# Tuning a nanobody against ScmD

The target is the SynChlorMet cassette protein ScmD, or possibly one domain of it: MIKSEDKPVRNEMLVLREEFDDWAILFDPDTGEGFGLNPVSVFVWKHLDGQNTMTEITKKVLAHFDETPENAHDEINEFVENLLKKGYAGYET

The site combines hydrophobic helix residues, several glutamates, and neighboring loops and strands.

The starting nanobody, numbered sequentially along its chain, is: EVQLVESGGGLVQPGGSLRLSCVGSGRVISTSIIGWYRQAPGQEPEFLARIKYRGRTEYADSVKGRFTISRDLAKSTVYLQMDYLKPEDTAVYYCNAQRFLLGTDAWGQGTQVTVSS

Structure prediction before any mutation:
């Protein structure tokens, strides 16, 4: 379970291929799998740098995007937890 | 996995009414911008209406005043009320979810609406 003070870091082995209108595909070159990201999830992905807490990432999303759902915090946490489960993100020690 | 299921289509006479439903799995209705689109054979898809995260609605000029989008979050359902239906409203109607954090939009399989005497 991810915590508000955790600072997740993206797996550098994955390739972000940016598409039209700020969309992207997150590509795993070892498995050949692609994972589609929309503009909000691309923004979150780019802030998984080991320097931003989950609280800071959430605040940046809310500041950058004009309209977000009421439960945006929960949705962002769930997205990052899914990345952790897939091995697409982790923690530095 | 996000699923959207439309229902409520059918055959109706000109001037009649139909209410379409779009039931979404999980939290999709509350965490997405939900829209209705239609496509008649040989035509481009047409935007009709959308309801945004906090309940704001938008309508295409072609249906404004006749169609009303609404939602019931407790039932995970978005509705399209269609009044004063015309033969040119005949099409397959699709529900779409533009999700907050995931990549591609989710689409339903569509429901046929036929307006004919």

Nothing here is measured; all structures and binding effects are computational predictions. Each variant builds on the best design so far, the current lead. Edited residues belong to the binder, and the residues they touch belong to the target.

## Variant 1

Q: Arg54 (CDR2) hydrogen-bonds to Thr68's backbone. In CDR3, Leu101 lies against Val40, Ser41, Glu75, Ile76 and Phe79, and Leu102's backbone bonds to Asn38. What consequence do Arg54 to Gln, Leu101 to Ile and Leu102 to His have?

A: Predicted binding is about unchanged, so the lead stays. The contacts persist, and Gln54 also touches Glu67. Backbone bonds plausibly tolerate different side chains.

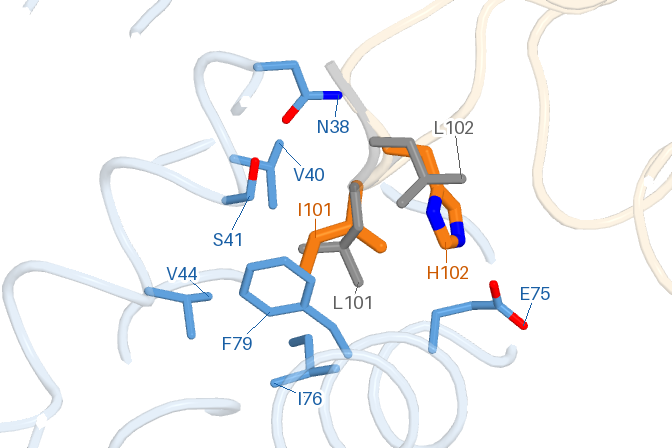
Leu101 to Ile and Leu102 to His near Asn38, Val40 and Phe79, with old side chains gray, new ones orange and target residues blue. Throughout, dashed lines are the polar contacts of just the one model drawn; the text counts only contacts that most of the models share.

## Variant 2

Q: Arg27 (CDR1) forms salt bridges with Glu75 and Glu78, Tyr53 (CDR2) covers Glu67, Thr68 and Pro69, and Leu102 bonds to Asn38. Rank Arg27 to Leu, Tyr53 to Asp and Leu102 to Phe against the lead: which binds more strongly?

A: The lead, by a wide predicted margin. The variant finds no reliable placement, perhaps because it trades a positive charge and a ring for acid near glutamates.

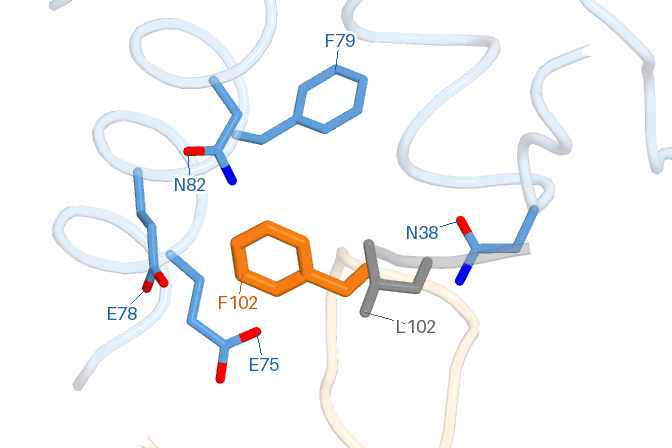
Leu102 to Phe near Asn38, Glu75 and Phe79.

## Variant 3

Q: Ser30 (CDR1) grazes Pro69, Leu101 meets the helices, and Gly103 (CDR3) skims Trp23 and Gly36 through Asn38. Do Ser30 to Thr, Leu101 to Val and Gly103 to Ala improve or spoil binding?

A: They improve predicted binding, giving a new lead. Ala103 rests on Trp23, Gly36 and Leu37, Val101 keeps Val40, Glu75 and Phe79, and the binder's Phe100 reaches Val61. The loop may sit more snugly, though no edit is isolated.

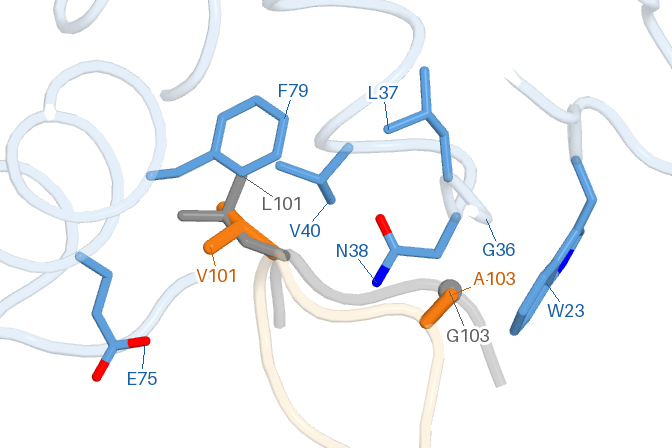
Leu101 to Val and Gly103 to Ala near Trp23, Leu37, Val40 and Phe79.

## Variant 4

Q: Thr31 (CDR1) touches Asn71, Tyr53 covers Glu67 through Pro69, and Val101 meets Val40, Glu75 and Phe79. Does binding get worse or better with Thr31 to Trp, Tyr53 to Asp and Val101 to Tyr?

A: Far worse, the prediction says, with no dependable pose. Crowding or the lost Tyr53 ring could be responsible.

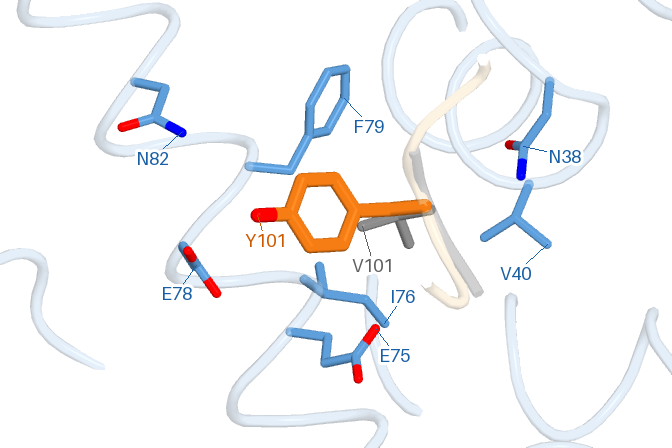
Val101 to Tyr near Val40, Glu75 and Phe79.

## Variant 5

Q: Tyr53 lies along the Glu67 to Pro69 loop. What does Tyr53 to Gln alone do?

A: Predicted binding becomes much weaker, and the placement is uncertain. Flexible, polar glutamine probably cannot replace a flat ring against proline.

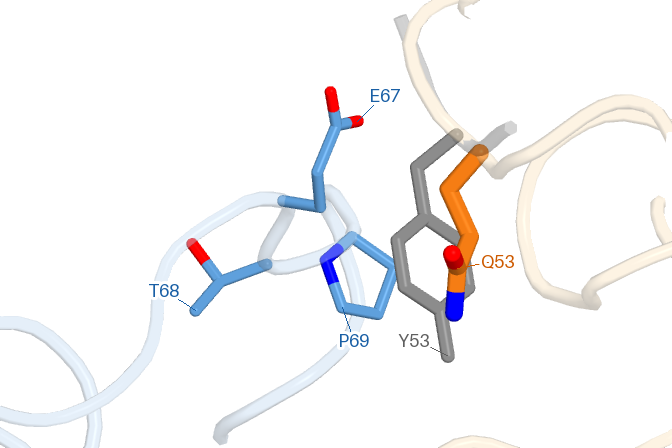
Tyr53 to Gln beside Glu67, Thr68 and Pro69.

## Variant 6

Q: Tyr53 covers that loop, the Arg99 and Phe100 backbones (CDR3) bond to Asn38, and Phe100 nestles among Val40, Val61, Pro69, Ala72 and Ile76. Which binds more strongly, the lead or Tyr53 to Lys with Arg99 to Asn and Phe100 to Leu?

A: The lead is predicted to be far stronger. No convincing pose emerges, and losing Tyr53 may be explanation enough.

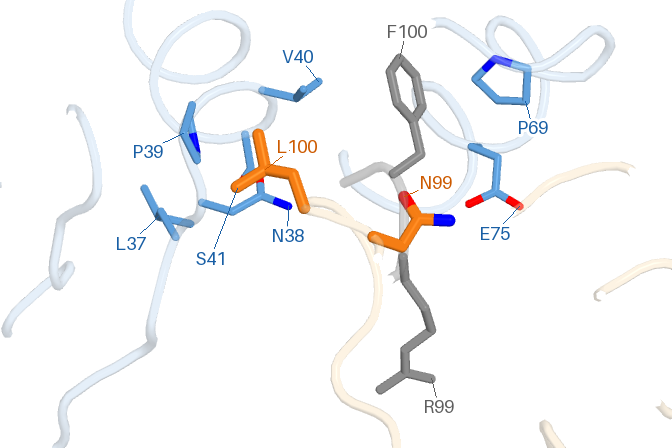
Phe100 to Leu and Arg99 to Asn, overlaid on the earlier pose near Asn38, Val40 and Pro69.

## Variant 7

Q: Phe100 occupies that largely hydrophobic pocket. Does Phe100 to Tyr tend to improve or spoil binding?

A: It badly spoils predicted binding. Tyr100 keeps the Asn38 bond but loses Val61 and Ile76, suggesting the pocket cannot accommodate a hydroxyl.

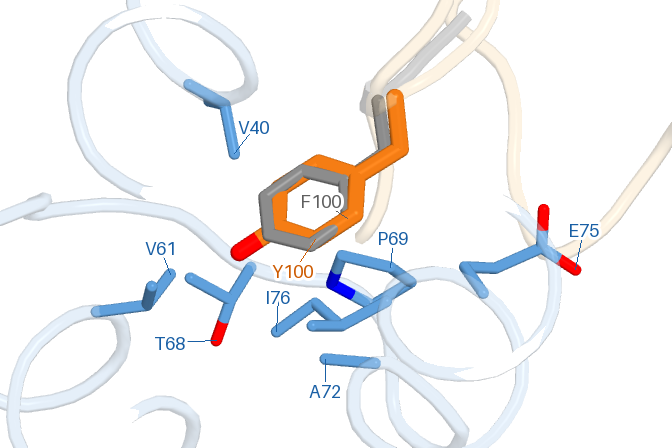
Phe100 to Tyr among Val40, Val61, Pro69 and Ile76.

## Variant 8

Q: Val101 meets the helices, Ala103 rests on the strands, and Asp105 (CDR3) has no steady partner. Is binding worse or better with Val101 to Leu, Ala103 to Gly and Asp105 to Glu?

A: Worse, as modelled. Leu101 touches more helix but loses the backbone bond to Ser41, while Gly103 swaps strand packing for a backbone bond to Gly36. This partial reversal suggests that Val101, Ala103 or both help.

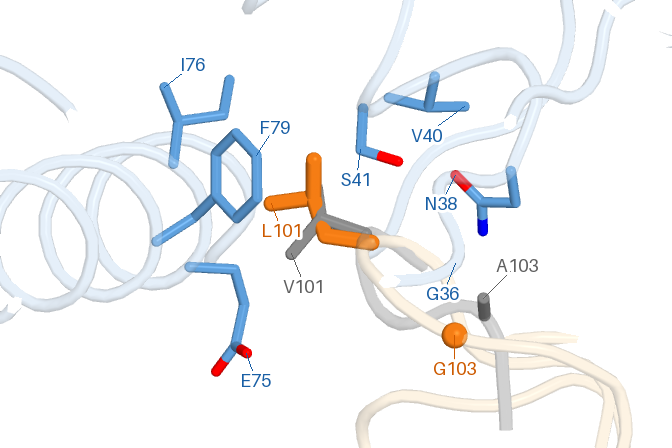
Val101 to Leu and Ala103 to Gly near Gly36, Ser41 and Phe79.

## Variant 9

Q: Thr30 grazes Pro69, Thr31 touches Asn71, and Arg56 (CDR2) has no steady partner. What follows from Thr30 to Ile, Thr31 to Ile and Arg56 to Pro?

A: Predicted binding weakens. Pro56 reaches Glu67, but CDR3 loses packing against Ile76, Val40 and Gly36. New bonds elsewhere apparently fail to compensate.

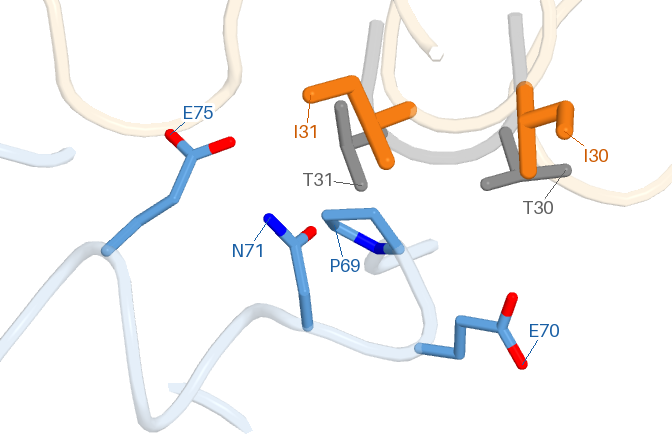
Thr31 to Ile and Thr30 to Ile near Pro69, Glu70 and Asn71.

## Variant 10

Q: Lys52 (CDR2) touches Glu67, Tyr53 covers the adjoining loop, and Arg54 brushes Thr68. How do Lys52 to Asn, Tyr53 to Lys and Arg54 to Leu rank against the lead?

A: Far below it in predicted binding, without a trustworthy pose. Even beside glutamates, lysine seems a poor substitute for the ring, though the other edits may contribute.

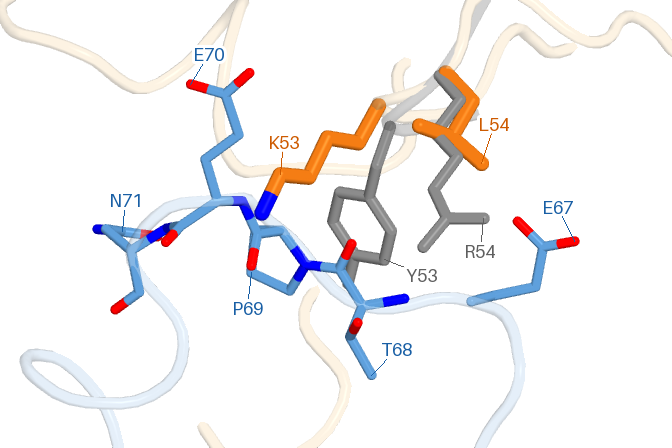
Tyr53 to Lys and Arg54 to Leu, overlaid on the earlier pose near Glu67 and Pro69.

## Variant 11

Q: Val28 (CDR1) has no steady partner, Lys52 touches Glu67, and Ala103 rests on the strands. Do Val28 to Thr, Lys52 to Arg and Ala103 to Pro help or harm?

A: They harm predicted binding. Arg52 keeps Glu67, but Pro103 loses Trp23, and the binder's Val101 shifts from Val40 to Ile76. Proline may distort the loop.

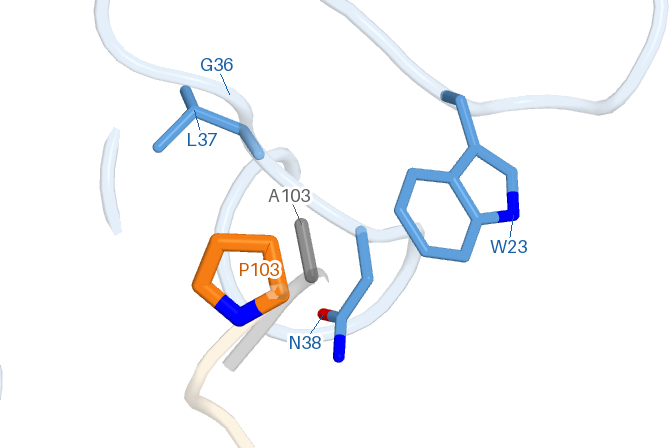
Ala103 to Pro beside Trp23, Gly36 and Leu37.

## Variant 12

Q: Tyr53 and Arg54 flank Thr68, while Val101 meets Val40 and Phe79. Does binding get worse or better with Tyr53 to Met, Arg54 to Tyr and Val101 to Trp?

A: Much worse, computationally, with no settled pose. Methionine lacks a ring, and tryptophan may be too bulky.

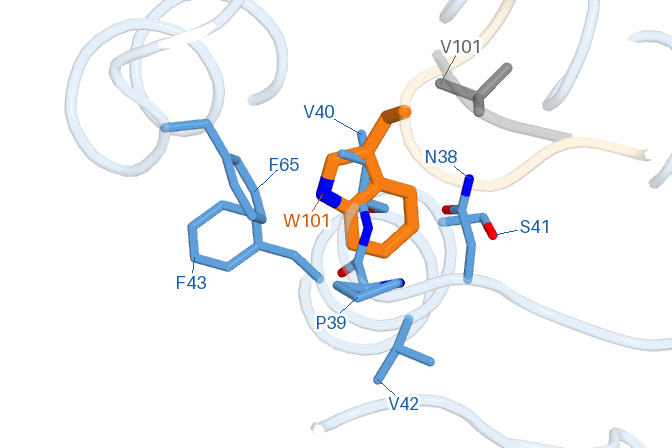
Val101 to Trp, overlaid on the earlier pose near Asn38, Val40 and Ser41.

## Variant 13

Q: Arg54 brushes Thr68, and the Arg99 and Leu102 backbones bond to Asn38. What effect do Arg54 to Ser, Arg99 to Trp and Leu102 to Phe have?

A: Predicted binding strengthens, and this becomes the lead. Ser54 hydrogen-bonds to Glu67, Phe102 lies against Glu75, Glu78 and Phe79, and Trp99 only grazes the target. Binder backbone at 100 through 102 now bonds to both Asn38 and Glu75. Added packing and bonding plausibly share the credit.

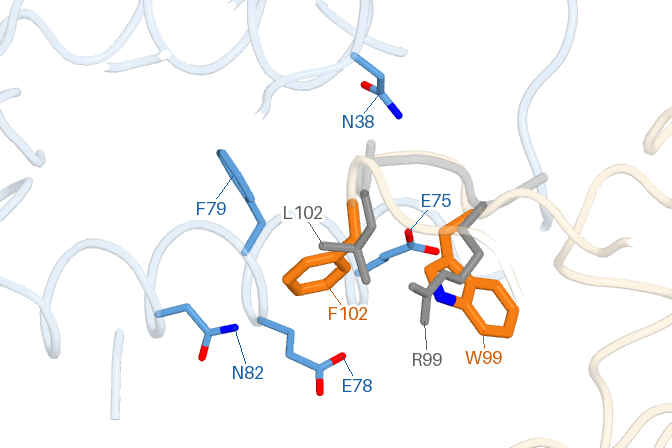
Leu102 to Phe and Arg99 to Trp near Asn38, Glu75 and Phe79.

## Variant 14

Q: Tyr53 covers Pro69, Ser54 bonds to Glu67, and Phe100 fills its pocket. Which is stronger, the lead or Tyr53 to Val with Ser54 to Gly and Phe100 to His?

A: The lead is expected to bind far better. The variant cannot be placed reliably, probably because two sensitive positions change together.

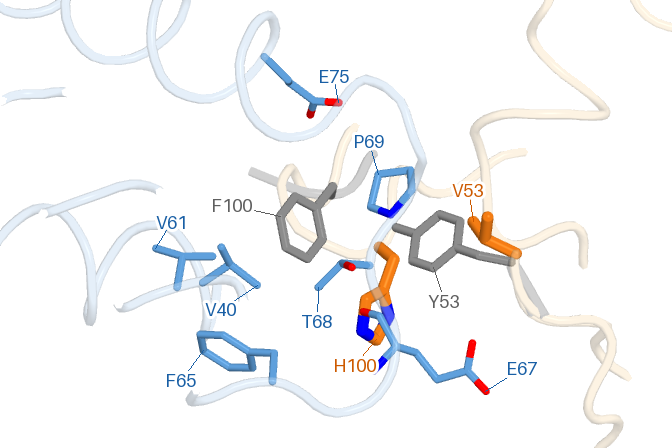
Phe100 to His and Tyr53 to Val, overlaid on the earlier pose near Val40, Val61 and Pro69.

## Variant 15

Q: Tyr53 still spans Glu67 through Pro69. Does Tyr53 to Asp alone improve or spoil binding?

A: It severely spoils predicted binding. Asp53 merely brushes Pro69 and Glu70, and the binder's Arg27, Thr31 and Lys52 lose Glu70, Asn71 and Glu67, respectively. Charge repulsion probably compounds the missing ring. This edit could account for variants 2 and 4.

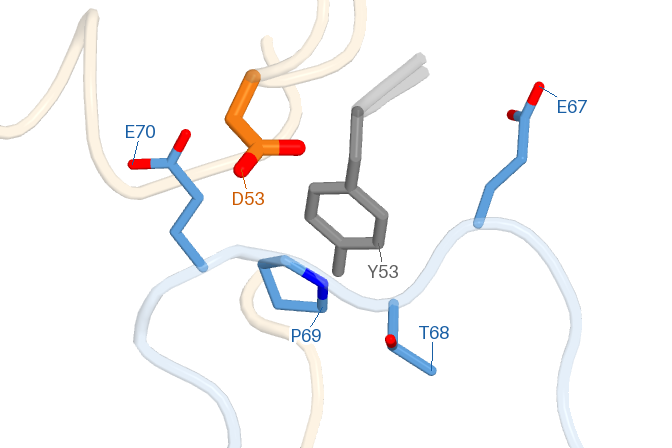
Tyr53 to Asp beside Glu67, Pro69 and Glu70.

## Variant 16

Q: Ser32 (CDR1) has no steady partner. Is binding worse or better with Ser32 to His?

A: Better, by prediction, making this the lead. His32 also lacks a partner, although the binder's Trp99 now leans on Glu75. The contacts do not clearly explain the gain.

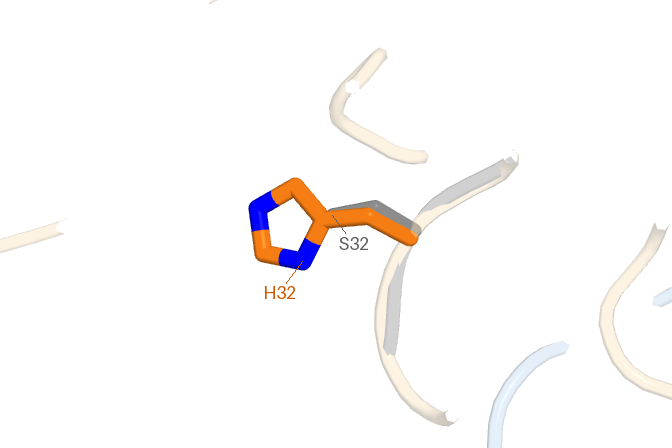
Ser32 to His, with no target residue close enough to draw.

## Variant 17

Q: Thr31 touches Glu70 and Asn71, Tyr53 covers Pro69, and Phe102 meets Glu75, Glu78 and Phe79. What follows from Thr31 to Leu, Tyr53 to Asn and Phe102 to Val?

A: Predicted binding becomes far weaker, with no credible pose. Losing Tyr53 probably suffices, obscuring the other edits' effects.

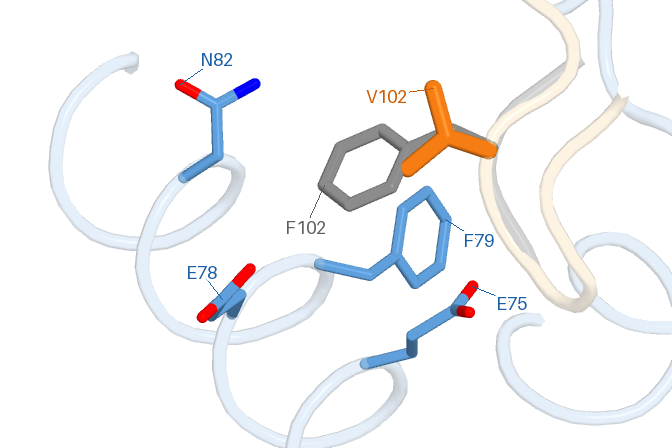
Phe102 to Val near Glu75, Glu78 and Phe79.

## What this target wants

The best design is variant 16, predicted to bind far better than the start: EVQLVESGGGLVQPGGSLRLSCVGSGRVITTHIIGWYRQAPGQEPEFLARIKYSGRTEYADSVKGRFTISRDLAKSTVYLQMDYLKPEDTAVYYCNAQWFVFATDAWGQGTQVTVSS

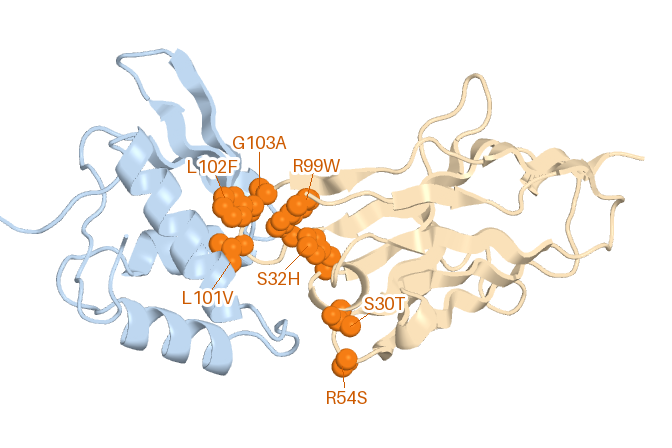
The final complex, with the target pale blue, the binder pale orange and changed side chains as orange spheres.

It carries Ser30 to Thr, Ser32 to His, Arg54 to Ser, Arg99 to Trp, Leu101 to Val, Leu102 to Phe and Gly103 to Ala.

The predictions favor two aromatic anchors on the binder: Tyr53 along the target's Glu67 to Pro69 loop, and Phe100 in the pocket lined by Val40, Val61 and Ala72. They also favor CDR3 backbone bonds to the target's Asn38, Ser41 and Glu75.

Around these, the binder does best with compact Val101 against the helices, aromatic Phe102 against Phe79, small Ala103 on the strands and polar Ser54 beside Glu67, although these gains come in groups. Its Arg27 and Thr30 engage the target's Glu70, while His32 seems to help indirectly.

The predictions argue most clearly against replacing Tyr53 or adding a hydroxyl to Phe100. Large rings at 101 and glycine or proline at 103 also look unpromising, but are tested only alongside other edits.